Changes to a minibinder against an ImpA domain-containing protein

The target is an ImpA domain-containing protein from Enterobacterales, and the sequence used here may be a single domain of it. The binding site is largely helical, with many hydrophobic side chains and some polar and charged ones.

Target sequence: MISNIERTLKTGGDPRHFAEFSYLRDEIGKLHHPARPDVDWVRVEQLCLELFRQNGVELQTTVDFTLARTHIAGLAGLCEGLELLAGLISHQWSTLWPPQTHARVELLAWLSDRLQQVWRTMTLCYGDLALVYRAEQTLE

Starting minibinder, 76 residues long: MSKDDRDRLEVLNALYEIYANVKLGPLVPYMSPEDIKRAFSRDYRALLKRAGLNLSEEEVERNVDALFAKFMRVNS

Folding the sequences together gives this model.
Amino acid sequence: MISNIERTLKTGGDPRHFAEFSYLRDEIGKLHHPARPDVDWVRVEQLCLELFRQNGVELQTTVDFTLARTHIAGLAGLCEGLELLAGLISHQWSTLWPPQTHARVELLAWLSDRLQQVWRTMTLCYGDLALVYRAEQTLE
Amino acid sequence: MSKDDRDRLEVLNALYEIYANVKLGPLVPYMSPEDIKRAFSRDYRALLKRAGLNLSEEEVERNVDALFAKFMRVNS
């Protein structure tokens, strides 16, 4: 599935003029909201896919997509997102949005922090070592 | 190596930290540190090859050592 997405999607530029990007930022912004409203991860996923179709693939939206897929589909979703990220950085670096290296590093650092919180919760609540072994097989 | 290649390497190293924590982190209690580091180094080199980054062996070893030390602090 992820390799087919890579074949059909183009490299995207600055997504900030798309309405879907504003909606995406509003939904993701809930993670920092004092009232702690629930994030609609299915909506996050849908907004990301629409941005990929309209604008193409860029790093901010791909980070949000990876987090949404992890919440929806666990390790399988995480593996899909990591493959897309690796492809962007490996093959599309010179045209990748955002253009600043520090912004790119900060996006990945943010994603890492969010994934550790999600992963720690899933491991403690479910204790599912089988999911871990499946991810290992997929990433190889 | 160009400035663009150094910047790309910095971002790839950040991505690799995520990848290693997911793939190898859960294995830390079950494998020796030397076996984990061998797998860690192999996977890092595969990522560098995929990205078309040609680092000297000395640079690869330095990066692996630094990244692995952080990995073990997080996962031990």
């Amino acid at each position: 599935m992820i390799s087919n997405i890579e074949r059909t999607l183009k490299t995207g530029g600055d997504p900030r003029h798309f309405a879907e990007f504003s909606y995406l930022r509003d939904e993701i912004g809930k993670l920092h909201h004092p009232a702690r409203p629930d994030v609609d991860w299915v909506r996050v996923e849908q907004l990301c896919l629409e941005l990929f179709r309209q604008n193409g693939v860029e790093l901010q939206t791909t980070v949000d997509f990876t987090l949404a897929r992890t919440h929806i589909a666990g390790l399988a979703g995480l593996c899909e997102g990591l493959e897309l990220l690796a492809g962007l950085i490996s093959h599309q670096w010179s045209t990748l949005w955002p253009p600043q290296t520090h912004a790119r590093v900060e996006l990945l650092a943010w994603l890492s922090d969010r994934l550790q919180q999600v992963w720690r919760t899933m491991t403690l609540c479910y204790g599912d070592l089988a999911l871990v072994y499946r991810a290992e097989q997929t990433l190889e | 190596m160009s400035k663009d290649d150094r910047d790309r390497l910095e971002v790839l190293n950040a991505l690799y930290e995520i990848y290693a924590n997911v793939k190898l982190g859960p294995l830390v209690p079950y494998m020796s540190p030397e076996d984990i580091k061998r797998a860690f180094s192999r996977d890092y080199r595969a990522l560098l090859k995929r990205a078309g980054l040609n680092l000297s062996e000395e640079e690869v070893e330095r990066n692996v050592d630094a990244l692995f030390a952080k990995f073990m602090r997080v996962n031990s």

At the start, the binder's first helix lies against target residues that include L85, I89, V105, L108 and the loop residue W93. Its second helix meets the target at E83, A86 and S90. All structures and effects on binding here are computed by a model, not measured. Each step makes a change to the running best, initially the starting design, and is compared with it.

1. Is K49R, in the binder's second helix, likely to harm binding? No, it is likely neutral. Neither lysine nor arginine keeps a consistent contact with the target, and the positive charge is preserved. The starting design remains the running best.

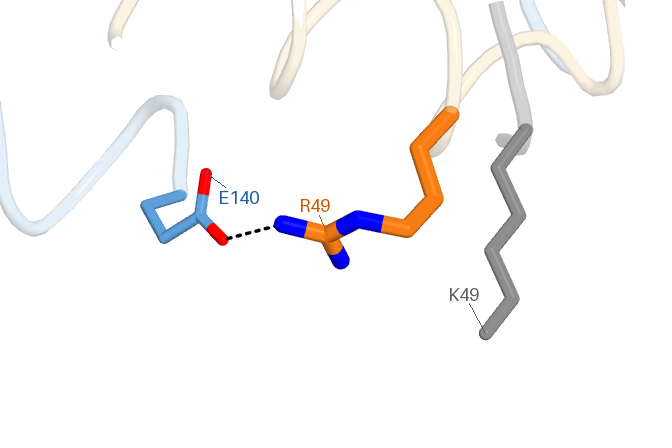
K49R near target E140, with the old side chain in gray, the new one in orange and the target's residues in blue. These views use one predicted model apiece and draw its polar contacts as dashes; the text goes by what most predictions agree on, which may be fewer bonds.

2. Does L27M, in the first helix, hurt or help binding? Neither, by prediction. Leucine rests against target Y133, whereas methionine meets target L129. Trading one hydrophobic contact for another appears to be an even exchange, and the change is not kept.

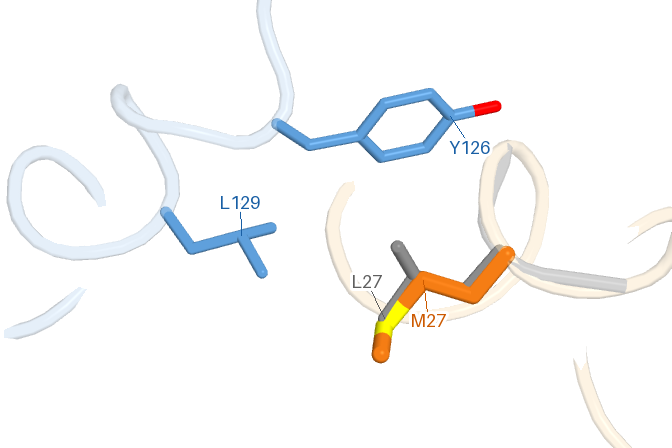
L27M with target Y126 and L129, the old binder overlaid on the new pose.

3. What consequence does L27F have for binding? Essentially none is predicted. Phenylalanine also exchanges target Y133 for L129. With leucine, methionine and phenylalanine faring alike, this position seems indifferent to the exact shape of its hydrophobic side chain. The binder keeps L27.

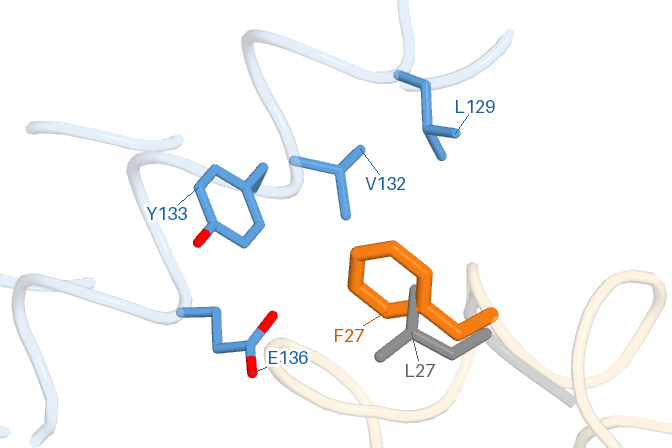
L27F with target L129, V132, Y133 and E136.

4. Is V64A, in the third helix, likely to be harmful to binding? No, it is expected to make little difference. Neither residue engages the target in a sustained way, so the smaller side chain presumably takes nothing from the interface. Valine stays.

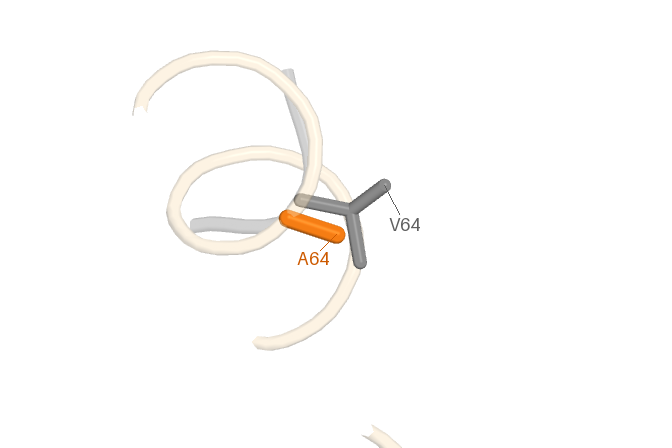
V64A, with no target residue near enough to be shown.

5. Does V11A, in the first helix, hurt or help binding? In this design, the prediction is neither. Valine touches target I89, W93 and R104. Alanine no longer reaches R104 but retains I89 and W93, which may be enough here. The running best is unchanged.

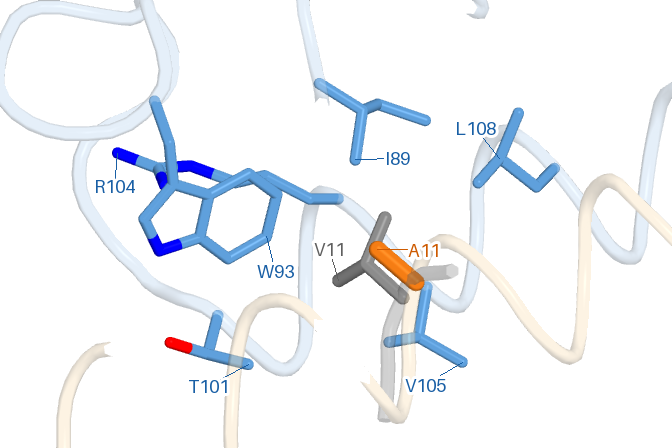
V11A among target I89, W93, T101, R104, V105 and L108.

6. What does L15A, in the first helix, do to binding? Predicted binding becomes weaker. Leucine nestles against target L85, A86 and I89, while alanine only grazes I89 and L108. Binder L12 also loses touch with target I89. A methyl group is probably too small to cover this hydrophobic patch, and leucine is retained.

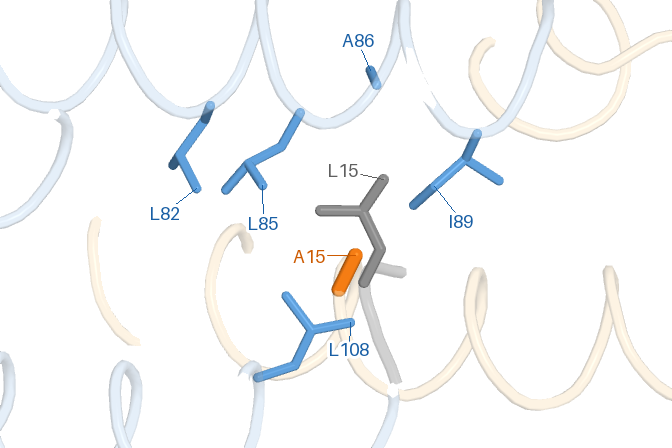
L15A with target L82, L85, A86, I89 and L108.

7. Is R8I, in the first helix, likely to harm binding? Yes, it is likely harmful. Arginine lies against target I89 and W93, but isoleucine keeps only W93, and the binder shifts. Binder D7 loses its hydrogen bond to target T101, and binder E10 leaves target V105. New contacts from binder D4, V11 and L15 apparently do not compensate, and the change is dropped.

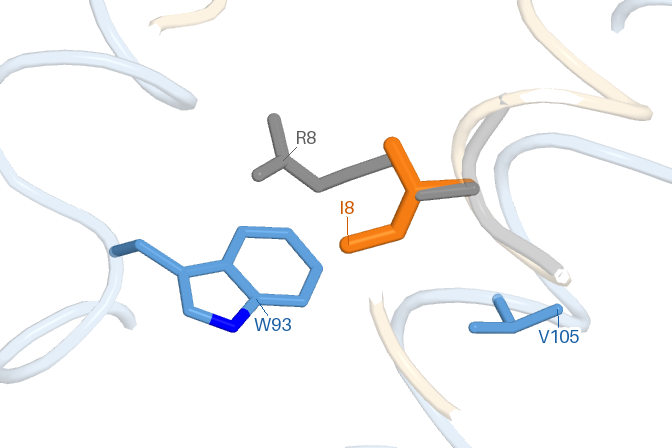
R8I with target W93 and V105, the old binder overlaid on the new pose.

8. Does R8Q hurt or help binding? It is predicted to help greatly. Glutamine keeps arginine's contact with target W93 and forms hydrogen bonds to the target backbone at I89 and S90. Its amide seems well placed to anchor the helix there. Elsewhere, binder V22 gains target L82 and binder R50 gains a backbone hydrogen bond with target H91, though binder I18 loses target L111. R8Q is carried forward in the new running best.

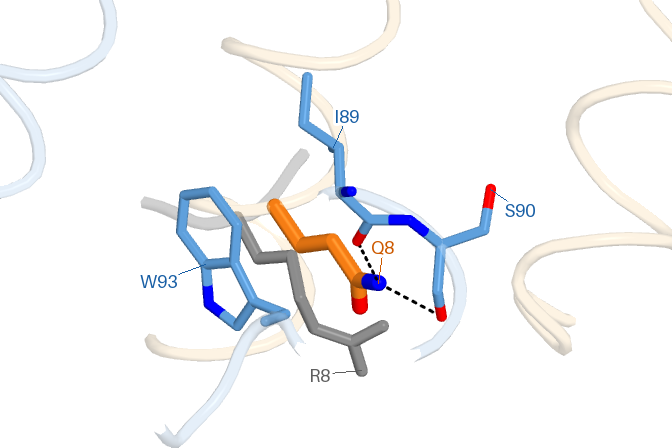
R8Q with target I89, S90 and W93.

9. What consequence does V11Y have for binding? Modelled binding becomes much weaker. In this running best, valine touches target I89 and W93, and tyrosine adds L59, R104 and L108. Despite some gains elsewhere, binder Q8 loses its hydrogen bond to target S90, while binder L15 and I18 part from target I89 and L82, respectively. The large ring may make its contacts at its neighbors' expense. Valine stays.

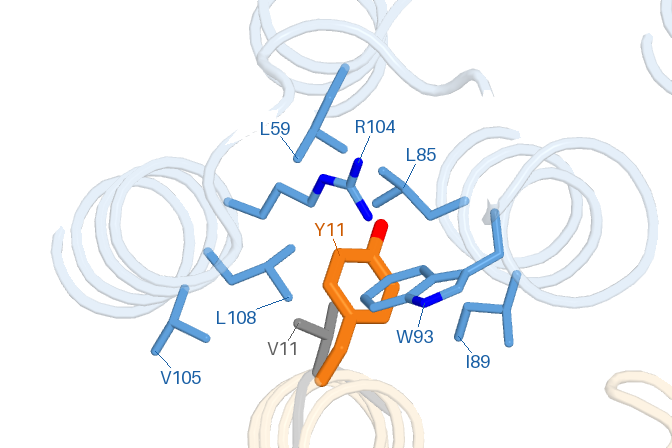
V11Y among target L59, L85, I89, W93, R104, V105 and L108.

10. Is V11S likely to be harmful to binding? Yes, and the predicted loss is large. Serine preserves valine's contact with target W93 but gives up I89. A small polar side chain probably suits this hydrophobic spot poorly, since burying a hydroxyl without a partner is costly. The change is not kept.

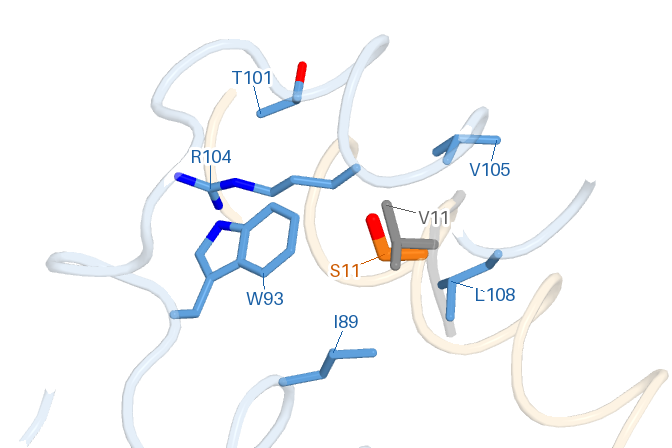
V11S among target I89, W93, T101, R104, V105 and L108.

11. Does Q8L hurt or help binding? It hurts badly in the prediction. Leucine touches target I89 and W93, but its side chain cannot make glutamine's hydrogen bonds. The binder shifts, and although it picks up other contacts, its A14, L15 and I18 lose target L108, I89 and L82, respectively. Together with R8I, this suggests that hydrophobic contact alone serves this position poorly. Glutamine is retained.

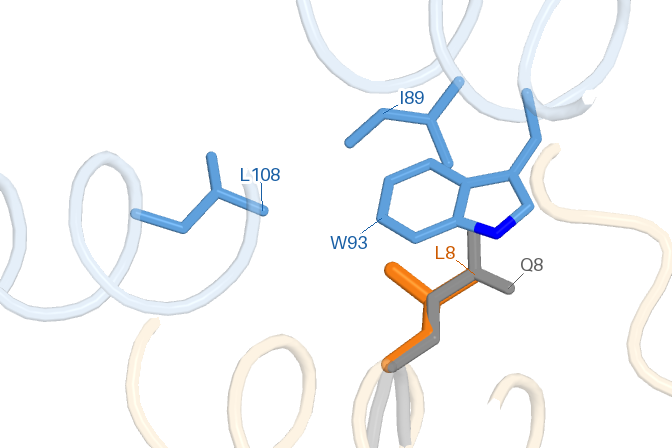
Q8L with target I89, W93 and L108, the old binder overlaid on the new pose.

12. How does L24F, in the first helix, affect binding? Predicted binding becomes stronger. Leucine touches target Y133, whereas phenylalanine has no lasting partner on the target. Binder I18 regains target L111, and binder V22 loses target L82. These contacts do not readily explain the gain. L24F joins R8Q in the running best.

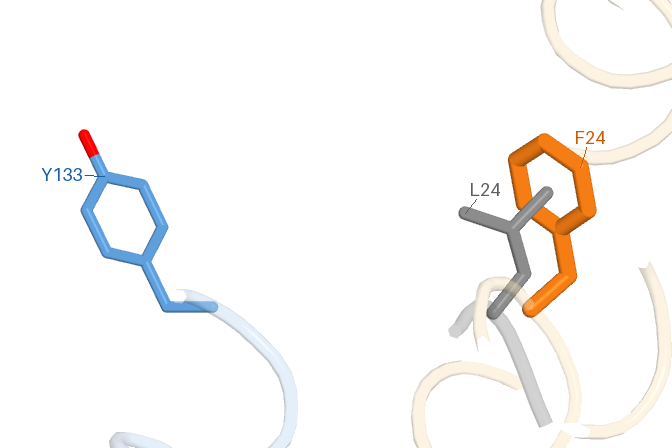
L24F with target Y133.

13. Is Y30L, in a binder loop, likely to harm binding? No, it is likely neutral. Neither side chain stays in contact with the target. Binder P26 loses touch with target W119, at no evident cost, and the running best keeps tyrosine.

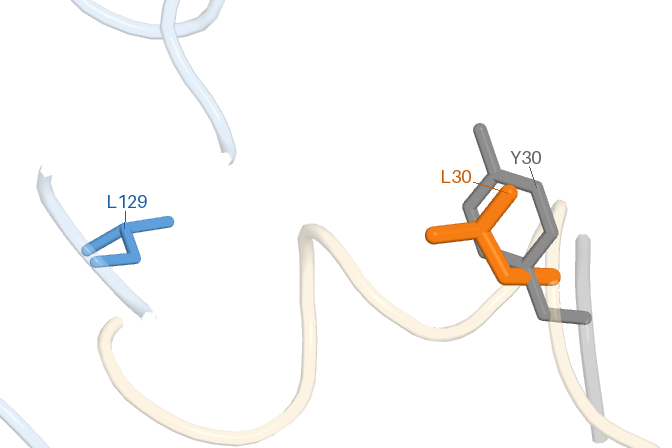
Y30L with target L129.

14. Does V11A hurt or help binding now that the binder carries R8Q+L24F? It is predicted to hurt. As in step 5, alanine keeps target I89 and W93 and loses R104. This time binder L15 also loses target I89, while binder I18 gains target L115. Valine may help support the neighboring contacts in this design, and it stays. A change tolerated in one sequence can be costly in a close relative.

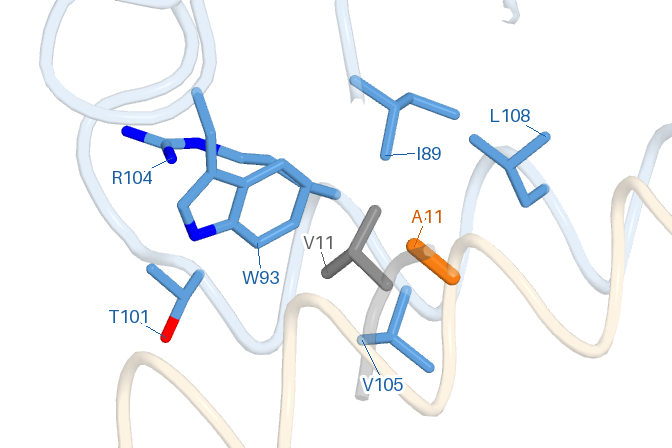
V11A among target I89, W93, T101, R104, V105 and L108.

15. What consequence does P26M, in the first helix, have for binding? Computed binding is about the same. Proline sits against target W119 and V132, while methionine merely brushes target L124. Proline's contacts therefore seem to contribute little, and the change is not adopted.

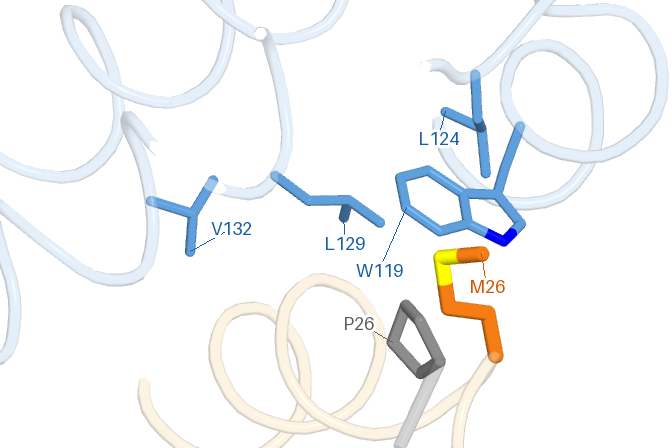
P26M with target W119, L124, L129 and V132.

16. Is P26F likely to be harmful to binding? No, it is expected to be neutral. Phenylalanine keeps proline's contacts with target W119 and V132 and adds T123. Since neither shrinking nor enlarging this contact matters much, the position is probably peripheral. Proline stays.

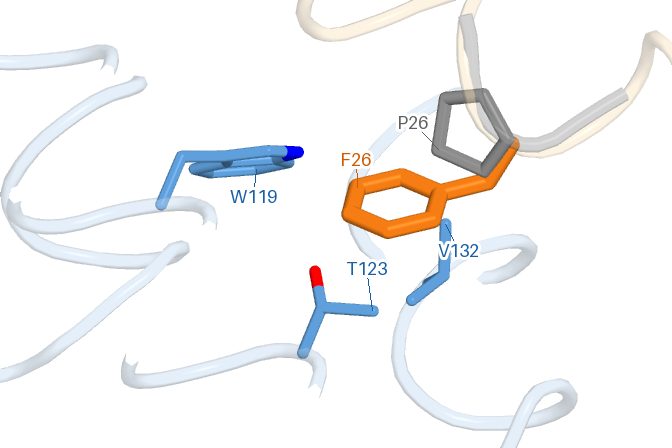
P26F with target W119, T123 and V132.

17. Does V11Y hurt or help binding in the R8Q+L24F design? It is predicted to hurt severely. Beyond valine's contacts with target I89, W93 and R104, tyrosine reaches L59 and L108 and hydrogen bonds to the backbone of L85. However, binder L15 loses target I89, binder A51 loses target S90, and the backbone hydrogen bond between binder R50 and target H91 disappears. As in step 9, crowding is a plausible cause, and the change is dropped.

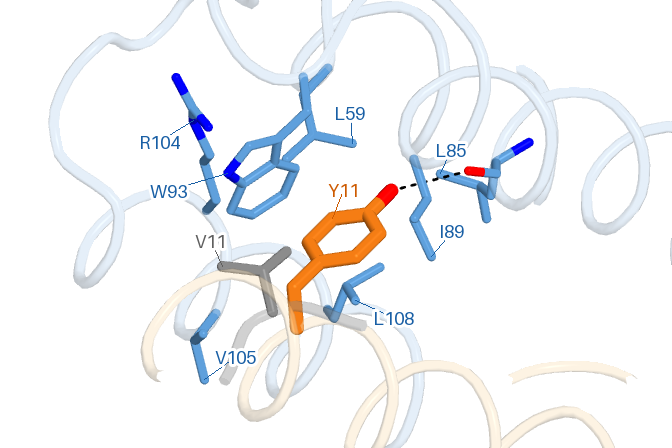
V11Y among target L59, L85, I89, W93, R104, V105 and L108.

18. What does Y19M, in the first helix, do to binding? Modelled binding becomes stronger. Tyrosine touches target L139, whereas methionine settles against target L82 in the main hydrophobic patch. A flexible nonpolar chain may fit that surface more easily than a rigid ring. Binder P26 loses target W119, a contact that already looked dispensable. Y19M is carried forward.

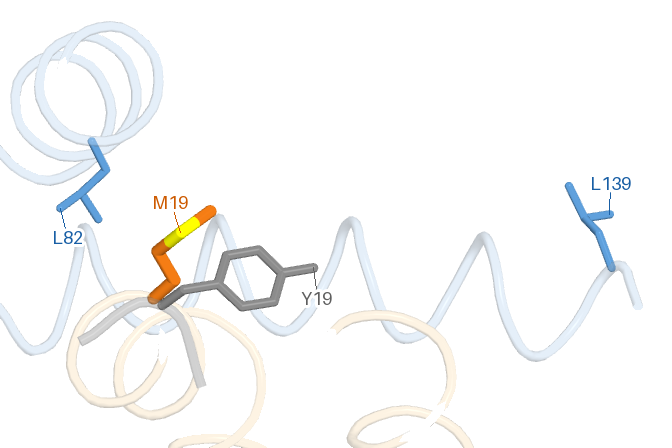
Y19M with target L82 and L139.

19. Is L12M, in the first helix, likely to harm binding? No, it is likely neutral. Methionine maintains leucine's contact with target I89 and also reaches target S90. The two similarly sized hydrophobic residues seem to do the same job, and leucine stays.

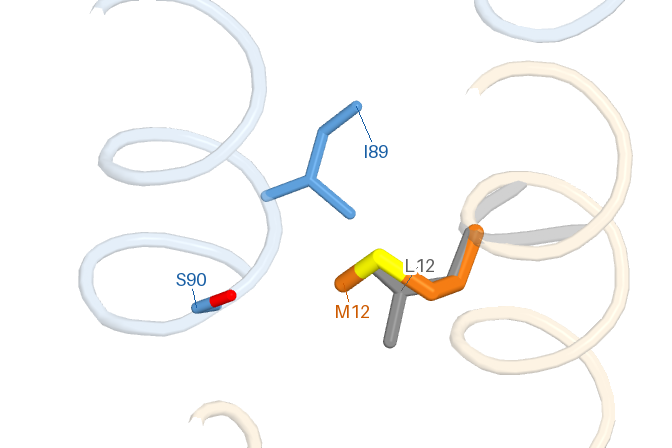
L12M with target I89 and S90.

The best design overall carries R8Q+Y19M+L24F. It is predicted to bind far better than the starting design, and its interface is modelled with confidence.

Final sequence: MSKDDRDQLEVLNALYEIMANVKFGPLVPYMSPEDIKRAFSRDYRALLKRAGLNLSEEEVERNVDALFAKFMRVNS

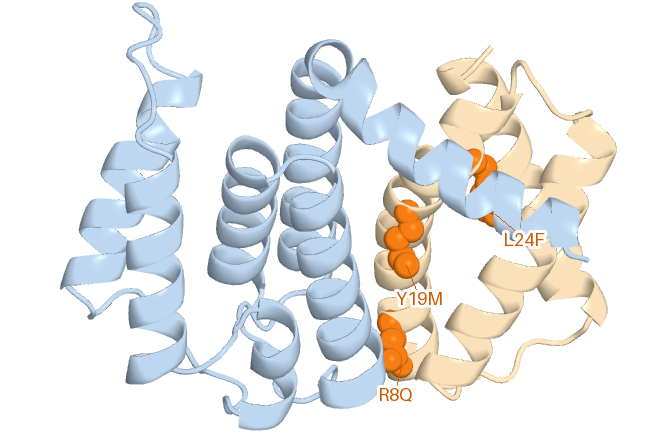
The whole final complex, with the target in pale blue, the binder in pale orange and the side chains changed by R8Q+Y19M+L24F as orange spheres.

Against this target, the predictions favor a helix with a close-fitting hydrophobic face and a polar anchor. Binder V11, L12, A14, L15, I18, M19 and V22 form that face, covering target residues such as L78, L82, I89, W93 and L108. The anchor is binder Q8, which hydrogen bonds to the target backbone at I89 and S90. Binder D4 and D7 add hydrogen bonds to target W93 and T101, and binder R50 forms a salt bridge with target E83, although no step tests these residues directly.

Among the side chains tried in the binder, the predictions prefer glutamine at position 8, compact hydrophobic valine at 11, leucine at 15 and flexible methionine at 19. They also prefer phenylalanine at 24, for unclear reasons, and are largely indifferent to the changes made at 12, 26, 27, 30, 49 and 64. They argue against leucine or isoleucine at 8, alanine at 15, and tyrosine or serine at 11, where even alanine can be costly. Extra contacts from a larger side chain are no assurance of stronger predicted binding, especially when its neighbors lose their hold around target I89 and S90.